User: A binder for this site has to cover a largely hydrophobic surface while accommodating the polar and charged groups scattered across it. The target is a DUF4402 domain-containing protein from Deinococcus, and the starting design is a 94-residue minibinder.

Target: MSLFSTGRRLLVSFAVLGALALPAQAAQVSLGLQANATLSSVGFGAHTTVETPLNAAGTLRLRGSVEGNLNLGGVPDILLDVSLIQRYDAFYVGLGAGSGVAFDFVDHGSSFPGIVLSPIFLANVHGILGTTLSGGTTVEGVLRVGAVPRLEARVSFPLR

Starting binder: DNEELEKLIKEFMDKFFEYLENLNSDKAKKLKKEIKKLAKKIVKLIKKYHPAFAPFFEAMEIFGKEFGVDDPVGFDMDSVDPKAWPEQLKFLQQ

Expert: The structures and binding effects discussed here are all computed, not measured. Mutations always refer to the binder, and each mutant is compared with the running best, initially the starting design.

User: How would binding shift if the binder took on p.Ile9Met/p.Ala59Leu/p.Ile62Trp/p.Pro72His?

Expert: It would likely weaken greatly, so the starting design stays. Originally, Ile9 rests against target Leu60 and Leu84, Ala59 meets target Val16, Ile62 grazes target Val12, and Pro72 makes a backbone hydrogen bond to target Ser99. The mutant cannot be placed reliably. Crowding is plausible, but no single mutation can be blamed.

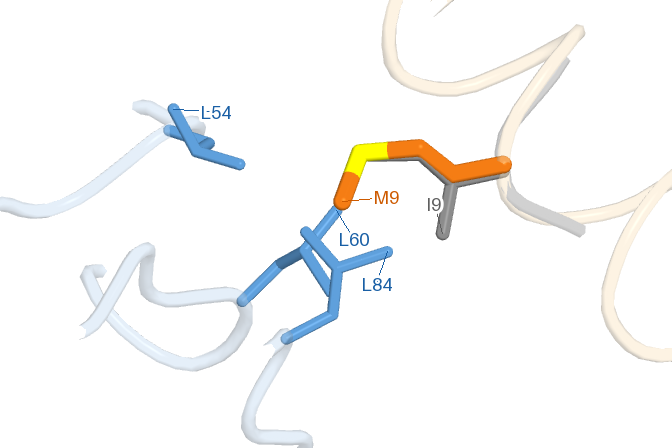
The p.Ile9Met change is overlaid on the earlier pose, with the old side chain gray, the new one orange, and target Leu54, Leu60 and Leu84 blue. Throughout, dashed lines are the polar contacts of just the one model drawn; the discussion ignores those that don't recur across predictions.

User: Should I expect p.Glu66Leu to boost binding?

Expert: No, expect little change, and it is not kept. Glu66, in helix 3, contacts target Arg8, Arg9 and Val12, forming a salt bridge with Arg8. Leucine finds no lasting partner, which suggests that the salt bridge is dispensable.

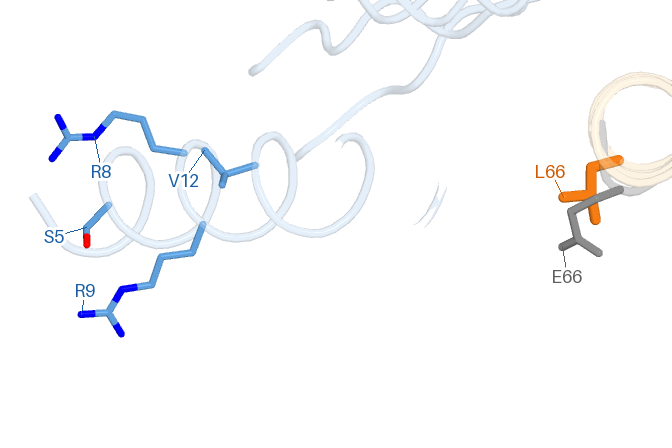
The p.Glu66Leu change is shown with target Arg8, Arg9 and Val12.

User: Does the p.Pro55Val/p.Ile62Gly mutant retain less affinity than the running best?

Expert: No, it is predicted to retain about the same, and the running best stands. In helix 3, Val55 reaches target Ala19 where proline had no stable contact, while Gly62 gives up a faint touch on target Val12. Both changes may be minor, or they may cancel.

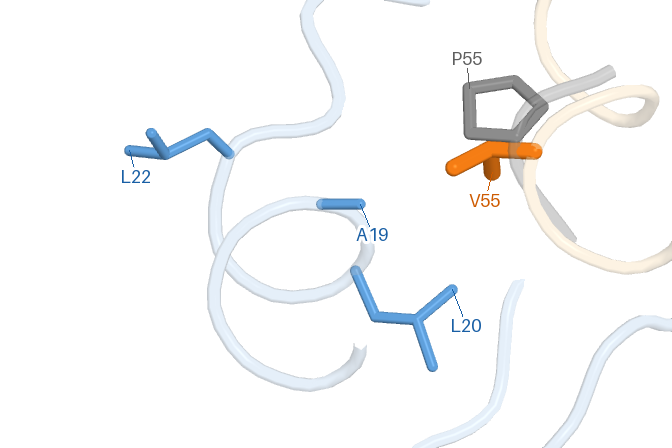
The p.Pro55Val change is shown with target Ala19, Leu20 and Leu22.

User: Categorise p.Ile9Met/p.Val69His: affinity-enhancing, affinity-reducing, or affinity-neutral.

Expert: Strongly affinity-reducing, by prediction, so it is dropped. Ile9 in helix 1 lies against target Leu60 and Leu84, and loop residue Val69 against target Phe121. No dependable complex emerges for the mutant. Flexible methionine or polar histidine may suit these greasy patches poorly, but their effects are not separated.

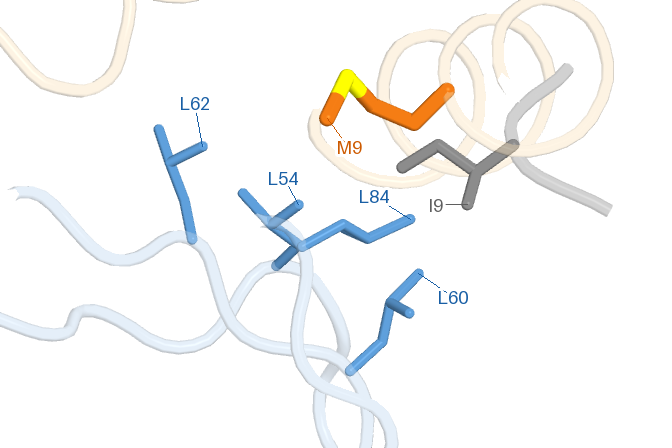
The p.Ile9Met change appears with target Leu54, Leu60, Leu62 and Leu84.

User: Tell me whether p.Phe63Val/p.Gly64Gln/p.Glu66Asp/p.Phe67Tyr loses or gains affinity.

Expert: It is predicted to lose affinity and is set aside. In helix 3, Phe63 and Phe67 share target Val101 and Phe121, Glu66 pairs with target Arg8, and Gly64 has no regular partner. The mutant's placement is uncertain, so disruption of that aromatic cluster is only a possible cause.

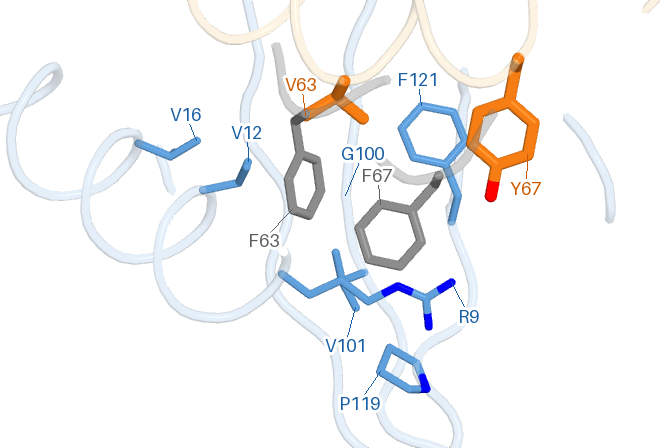
The p.Phe67Tyr and p.Phe63Val changes are overlaid on the earlier pose near target Arg9, Val16, Val101 and Phe121.

User: How would binding shift with p.Phe75Ile?

Expert: It would likely weaken, so Phe75 stays. This helix 4 ring covers target Leu95, Gly96, Ala97 and Val125. The mutant has no trustworthy pose, but a branched side chain probably covers the small glycine and alanine less well than a flat ring.

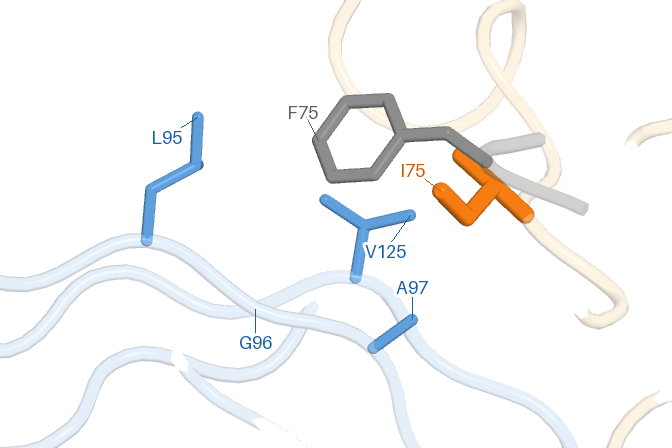
The p.Phe75Ile change is shown with target Leu95, Gly96, Ala97 and Val125.

User: Should I expect p.Asp76Ile to boost binding?

Expert: Yes, a large boost is predicted, and this becomes the running best. Asp76 in helix 4 only grazes target Val125, whereas isoleucine also brushes target Ala97, Gly98, Ala123 and Asn124. Binder Phe75 now meets target Phe121 and Ala123, and binder Ser79 reaches target Asn124. Since isoleucine's own contacts are light, the gain may come from removing a charge beside a nonpolar surface and letting its neighbours settle.

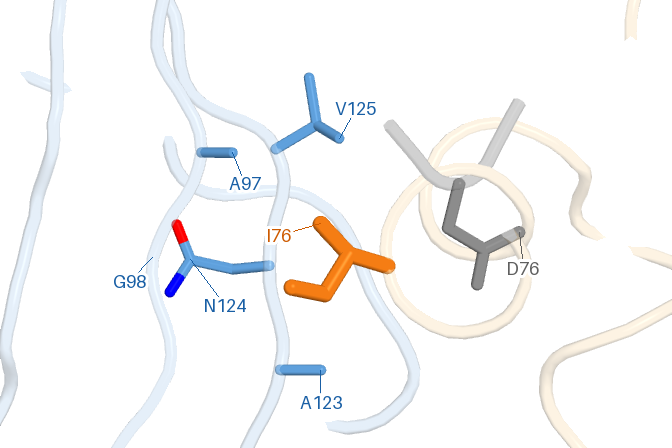
The p.Asp76Ile change appears with target Ala97, Gly98, Ala123, Asn124 and Val125.

User: Does p.Gln88Val/p.Leu92Phe retain less affinity than the running best?

Expert: Yes, far less is predicted, so neither mutation is kept. In helix 5, Gln88 hydrogen-bonds to the backbone of target Ala147, and Leu92 sits against target Ile120, Phe121 and Leu122. Valine's side chain cannot make that bond and phenylalanine may be too bulky, though no reliable pose distinguishes these explanations.

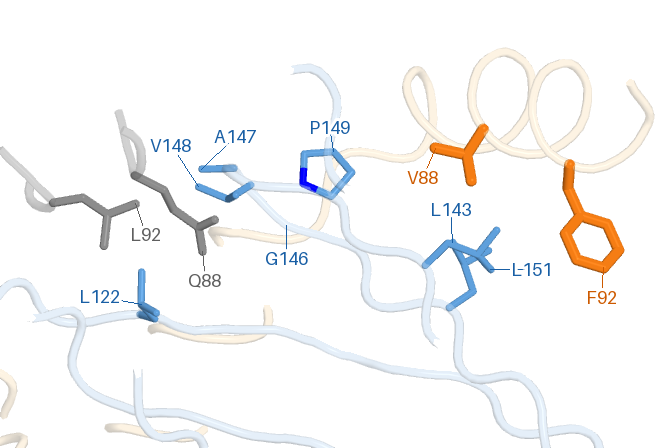
The p.Leu92Phe and p.Gln88Val changes are overlaid on the earlier pose near target Leu122, Ala147 and Val148.

User: Categorise p.Phe75Leu: affinity-enhancing, affinity-reducing, or affinity-neutral.

Expert: It is modelled as affinity-reducing and is discarded. Phe75 contacts target Phe121 and Ala123; leucine keeps Ala123 but trades Phe121 for Ile120. Distant contacts shift too, with binder Ile9 leaving target Leu60. Both aliphatic replacements fall short, suggesting that the ring's size or shape matters beyond hydrophobicity.

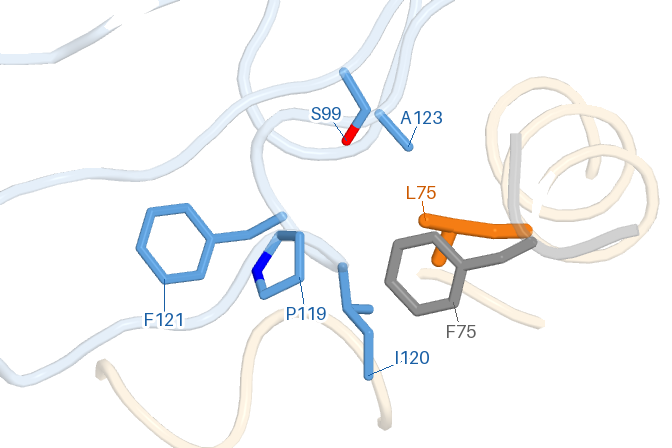
The p.Phe75Leu change is shown with target Ile120, Phe121 and Ala123.

User: Does p.His50Asn lose or gain affinity relative to the running best?

Expert: It is expected to lose affinity, so His50 remains. This loop histidine leans on target Thr52 and Leu54, while asparagine touches target Leu62 instead. The smaller amide probably cannot replace the ring's coverage.

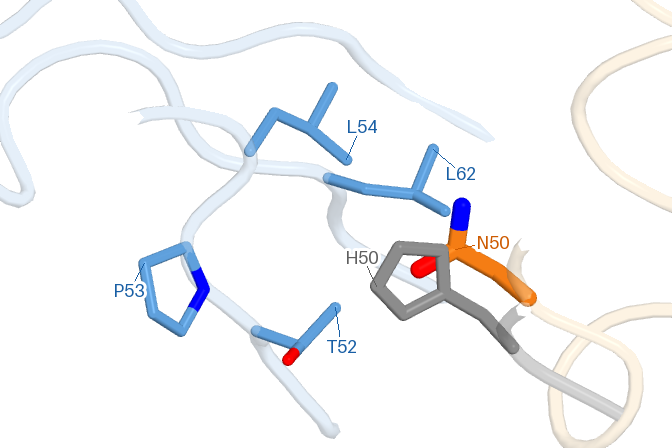
The p.His50Asn change appears with target Thr52, Pro53, Leu54 and Leu62.

User: How would binding shift with p.Phe57Gln/p.Gly64Ala/p.Phe75Glu/p.Gln88Phe?

Expert: It would likely weaken sharply, and nothing carries forward. Beforehand, Phe57 meets target Val82, Gly64 skims target Phe121, Phe75 covers target Phe121 and Ala123, and Gln88 bonds to target Ala147. The new arrangement is unresolved. Placing polar groups on hydrophobic patches and removing a hydrogen bond could each contribute.

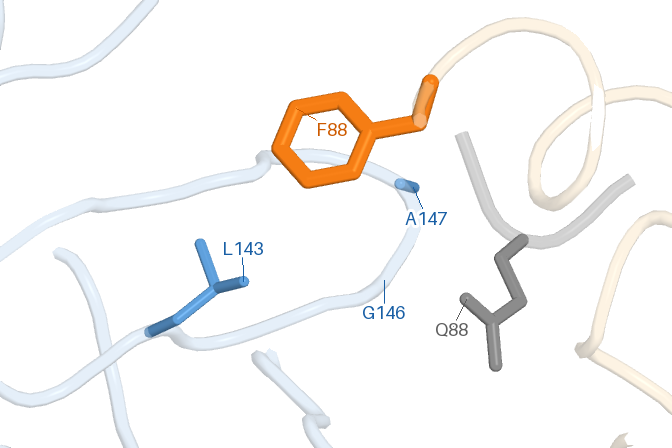
The p.Gln88Phe change is overlaid on the earlier pose near target Leu143, Gly146 and Ala147.

User: Should I expect p.Pro55Met/p.Gln88Leu to boost binding?

Expert: No, expect a steep decline, leaving the running best unchanged. Pro55 only brushes target Leu20, while Gln88 supplies the bond to target Ala147's backbone. This mutant also lacks a credible pose. Every mutant replacing Gln88 fares much worse, which points to its amide, although each carries other mutations.

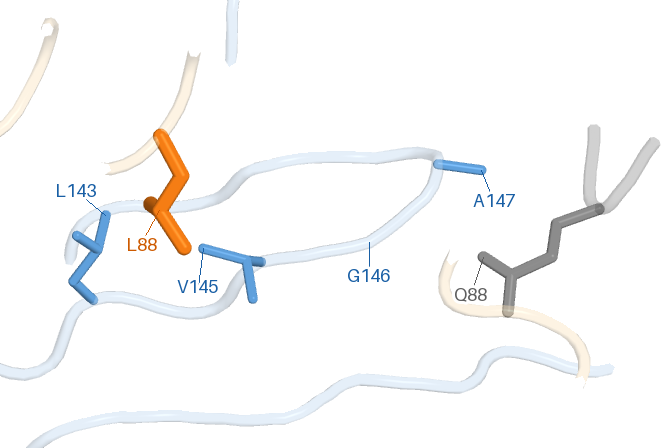
The p.Gln88Leu change is overlaid on the earlier pose near target Val145, Gly146 and Ala147.

User: Does p.Glu66Lys retain less affinity than the running best?

Expert: Yes, it is predicted to retain less, so Glu66 stays. Lysine loses glutamate's contacts with target Arg8, Arg9 and Val12, including the salt bridge and a backbone hydrogen bond. Because neutral leucine is tolerated in the starting design, repulsion from the arginines is a likelier explanation than the missing bridge alone.

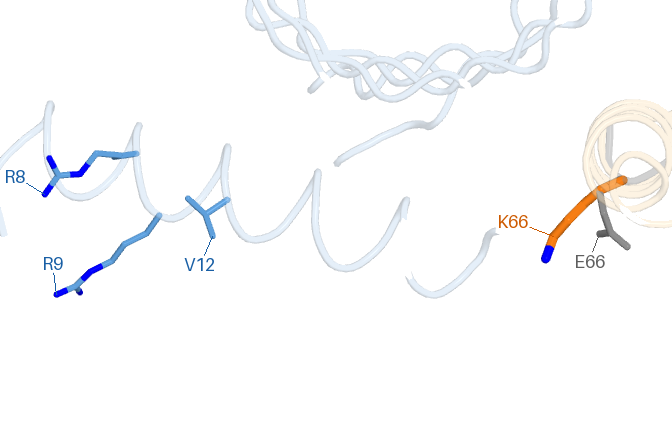
The p.Glu66Lys change is shown with target Arg8, Arg9 and Val12.

User: Categorise p.Glu6Gln/p.Phe67Val/p.Ile76Leu/p.Trp85Met: affinity-enhancing, affinity-reducing, or affinity-neutral.

Expert: Strongly affinity-reducing, as computed, and it is not adopted. Glu6 and Ile76 touch the target lightly. Phe67 spans target Arg9 and Pro119 through Phe121, and Trp85 covers target Gly146, Ala147 and Pro149. Losing those aromatics is a plausible cause, but the mutations come together and the mutant's position is uncertain.

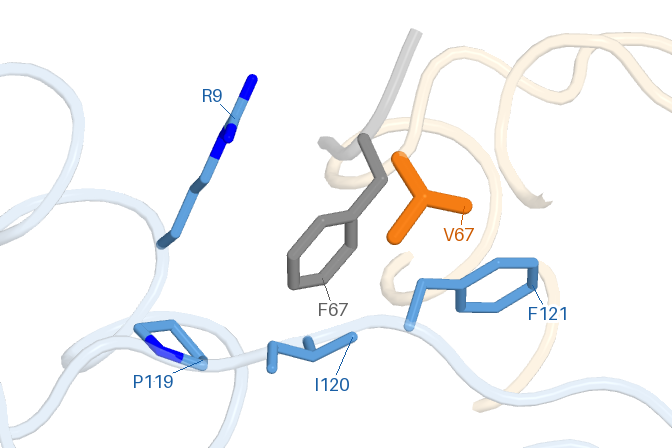
The p.Phe67Val change is overlaid on the earlier pose near target Arg9, Pro119, Ile120 and Phe121.

User: Tell me whether p.Phe57Leu/p.Met60Gln loses or gains affinity.

Expert: It is predicted to gain affinity and becomes the running best. Leu57 keeps phenylalanine's contact with target Val82. Met60, also in helix 3, lies against target Leu80, Asp81, Val82 and Gly98; glutamine keeps the latter pair and hydrogen-bonds to target Ser99 and the backbone of target Leu80. Satisfying polar groups on these strands may explain the gain, though neither mutation is tested alone.

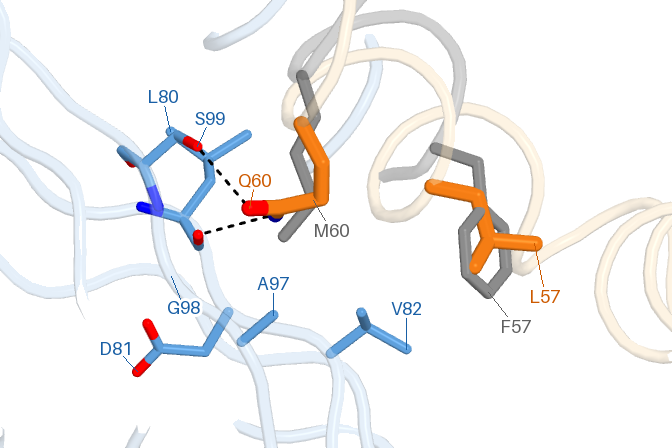
The p.Met60Gln and p.Phe57Leu changes appear with target Leu80, Val82, Gly98 and Ser99.

User: How would binding shift with p.Leu92Ser?

Expert: It would probably not shift, and Leu92 is retained. In this design leucine contacts target Ile120, and so does serine. A large hydrophobic group seems unnecessary at this spot in helix 5.

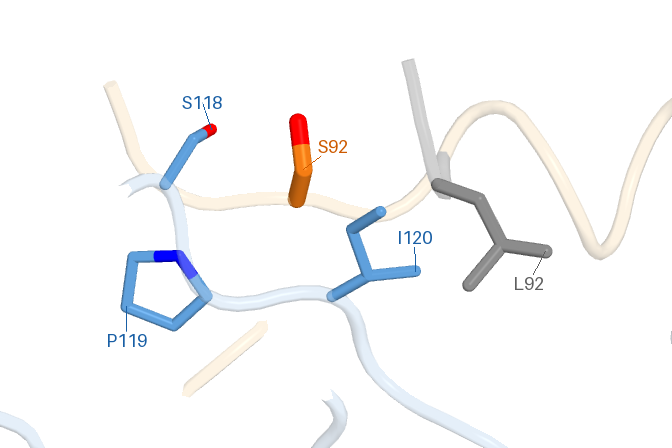
The p.Leu92Ser change is shown near target Ser118, Pro119 and Ile120, with the old binder overlaid on the new pose.

User: Should I expect p.Met13Leu/p.Leu57Phe/p.Phe63Leu/p.Gln94Asn to boost binding?

Expert: Yes, a boost is likely, making this the running best. Leu13 touches target Leu95 more lightly than methionine, and the restored Phe57 still meets target Val82. Position 63 moves from a mostly strand patch, including target Val101 and Phe121, to the target helix at Ser13, Val16 and Leu17. Terminal Asn94 adds a backbone hydrogen bond to target Arg9 where glutamine had no stable partner. The credit belongs to the set.

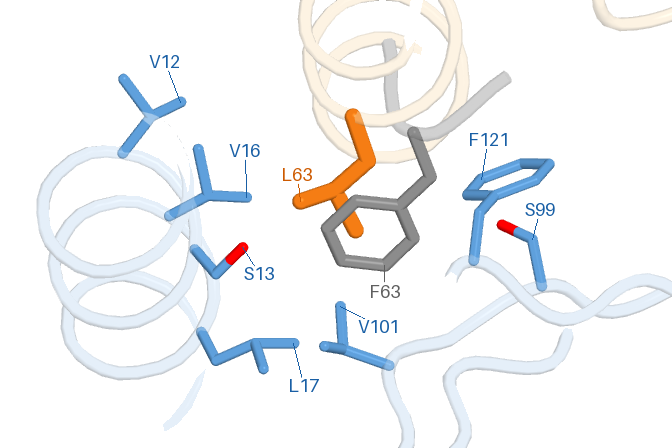
The p.Phe63Leu change appears with target Ser13, Val16, Leu17, Val101 and Phe121.

User: Does p.Phe53Tyr/p.Phe67Tyr/p.Val69Ala/p.Ser79Gly retain less affinity than the running best?

Expert: Yes, far less is predicted, and it is dropped. The binder shifts position. Phe53 nestles among target Val50, Glu51, Thr52, Leu62 and Arg63, but Tyr53 lands on target Leu70 and Pro76. Positions 67 and 69 disengage from the patch around target Phe121, and position 79 leaves target Asn124 and Val125. The added hydroxyls may be costly to bury, or the smaller residues may leave gaps.

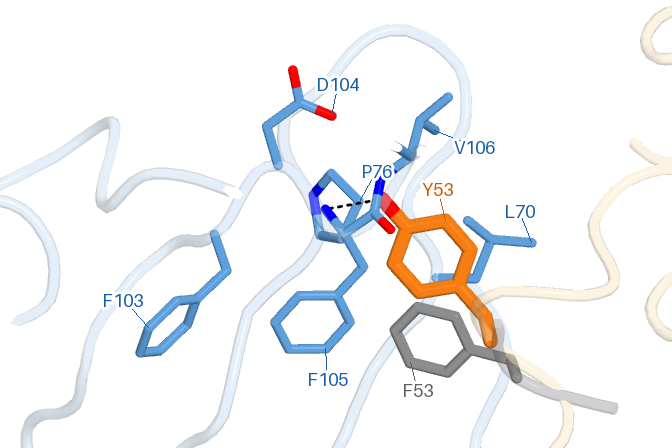
The p.Phe53Tyr change is shown near target Leu70, Pro76 and Phe105, with the old binder overlaid on the new pose.

User: Which design is best overall, and what does this target want from a binder?

Expert: The best carries p.Met13Leu/p.Met60Gln/p.Phe63Leu/p.Asp76Ile/p.Gln94Asn, with position 57 back at phenylalanine. It is predicted to bind far better than the start, with a confidently modelled interface.

Final binder: DNEELEKLIKEFLDKFFEYLENLNSDKAKKLKKEIKKLAKKIVKLIKKYHPAFAPFFEAQEILGKEFGVDDPVGFIMDSVDPKAWPEQLKFLQN

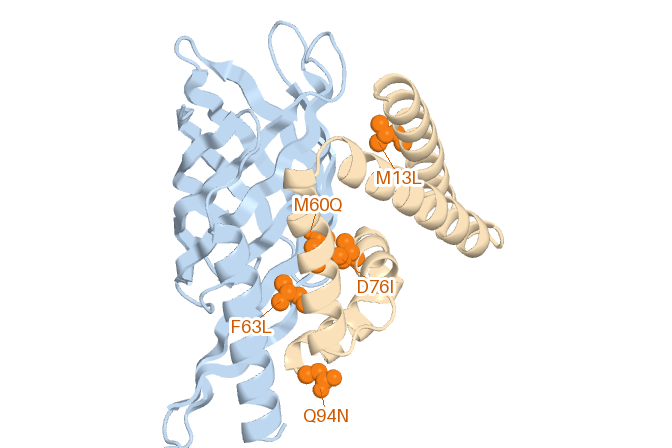
The final complex shows the target in pale blue, the binder in pale orange, and side chains that differ from the start as orange spheres.

The predictions favor broad hydrophobic coverage of the target's strands, supplied by binder Ile9, Phe53, Phe56, Phe67 and Phe75. Single mutations support a ring at 75, histidine over asparagine at 50, and especially isoleucine over aspartate at 76. The case for Ile9, Phe53, Phe67 and Trp85 rests on contacts and combined mutations, and that for Phe56 on contacts alone.

They also appear to favor amides that reach the target's backbone, at binder Gln60 and Gln88, and accept Leu63 against the target's helix, though none of these is isolated. Binder position 66 takes glutamate or leucine, and 92 takes leucine or serine. The predictions argue against a positive charge facing the target's arginines, an acid at 76 and an aliphatic residue at 75, and more tentatively against replacing Gln88 or Phe67.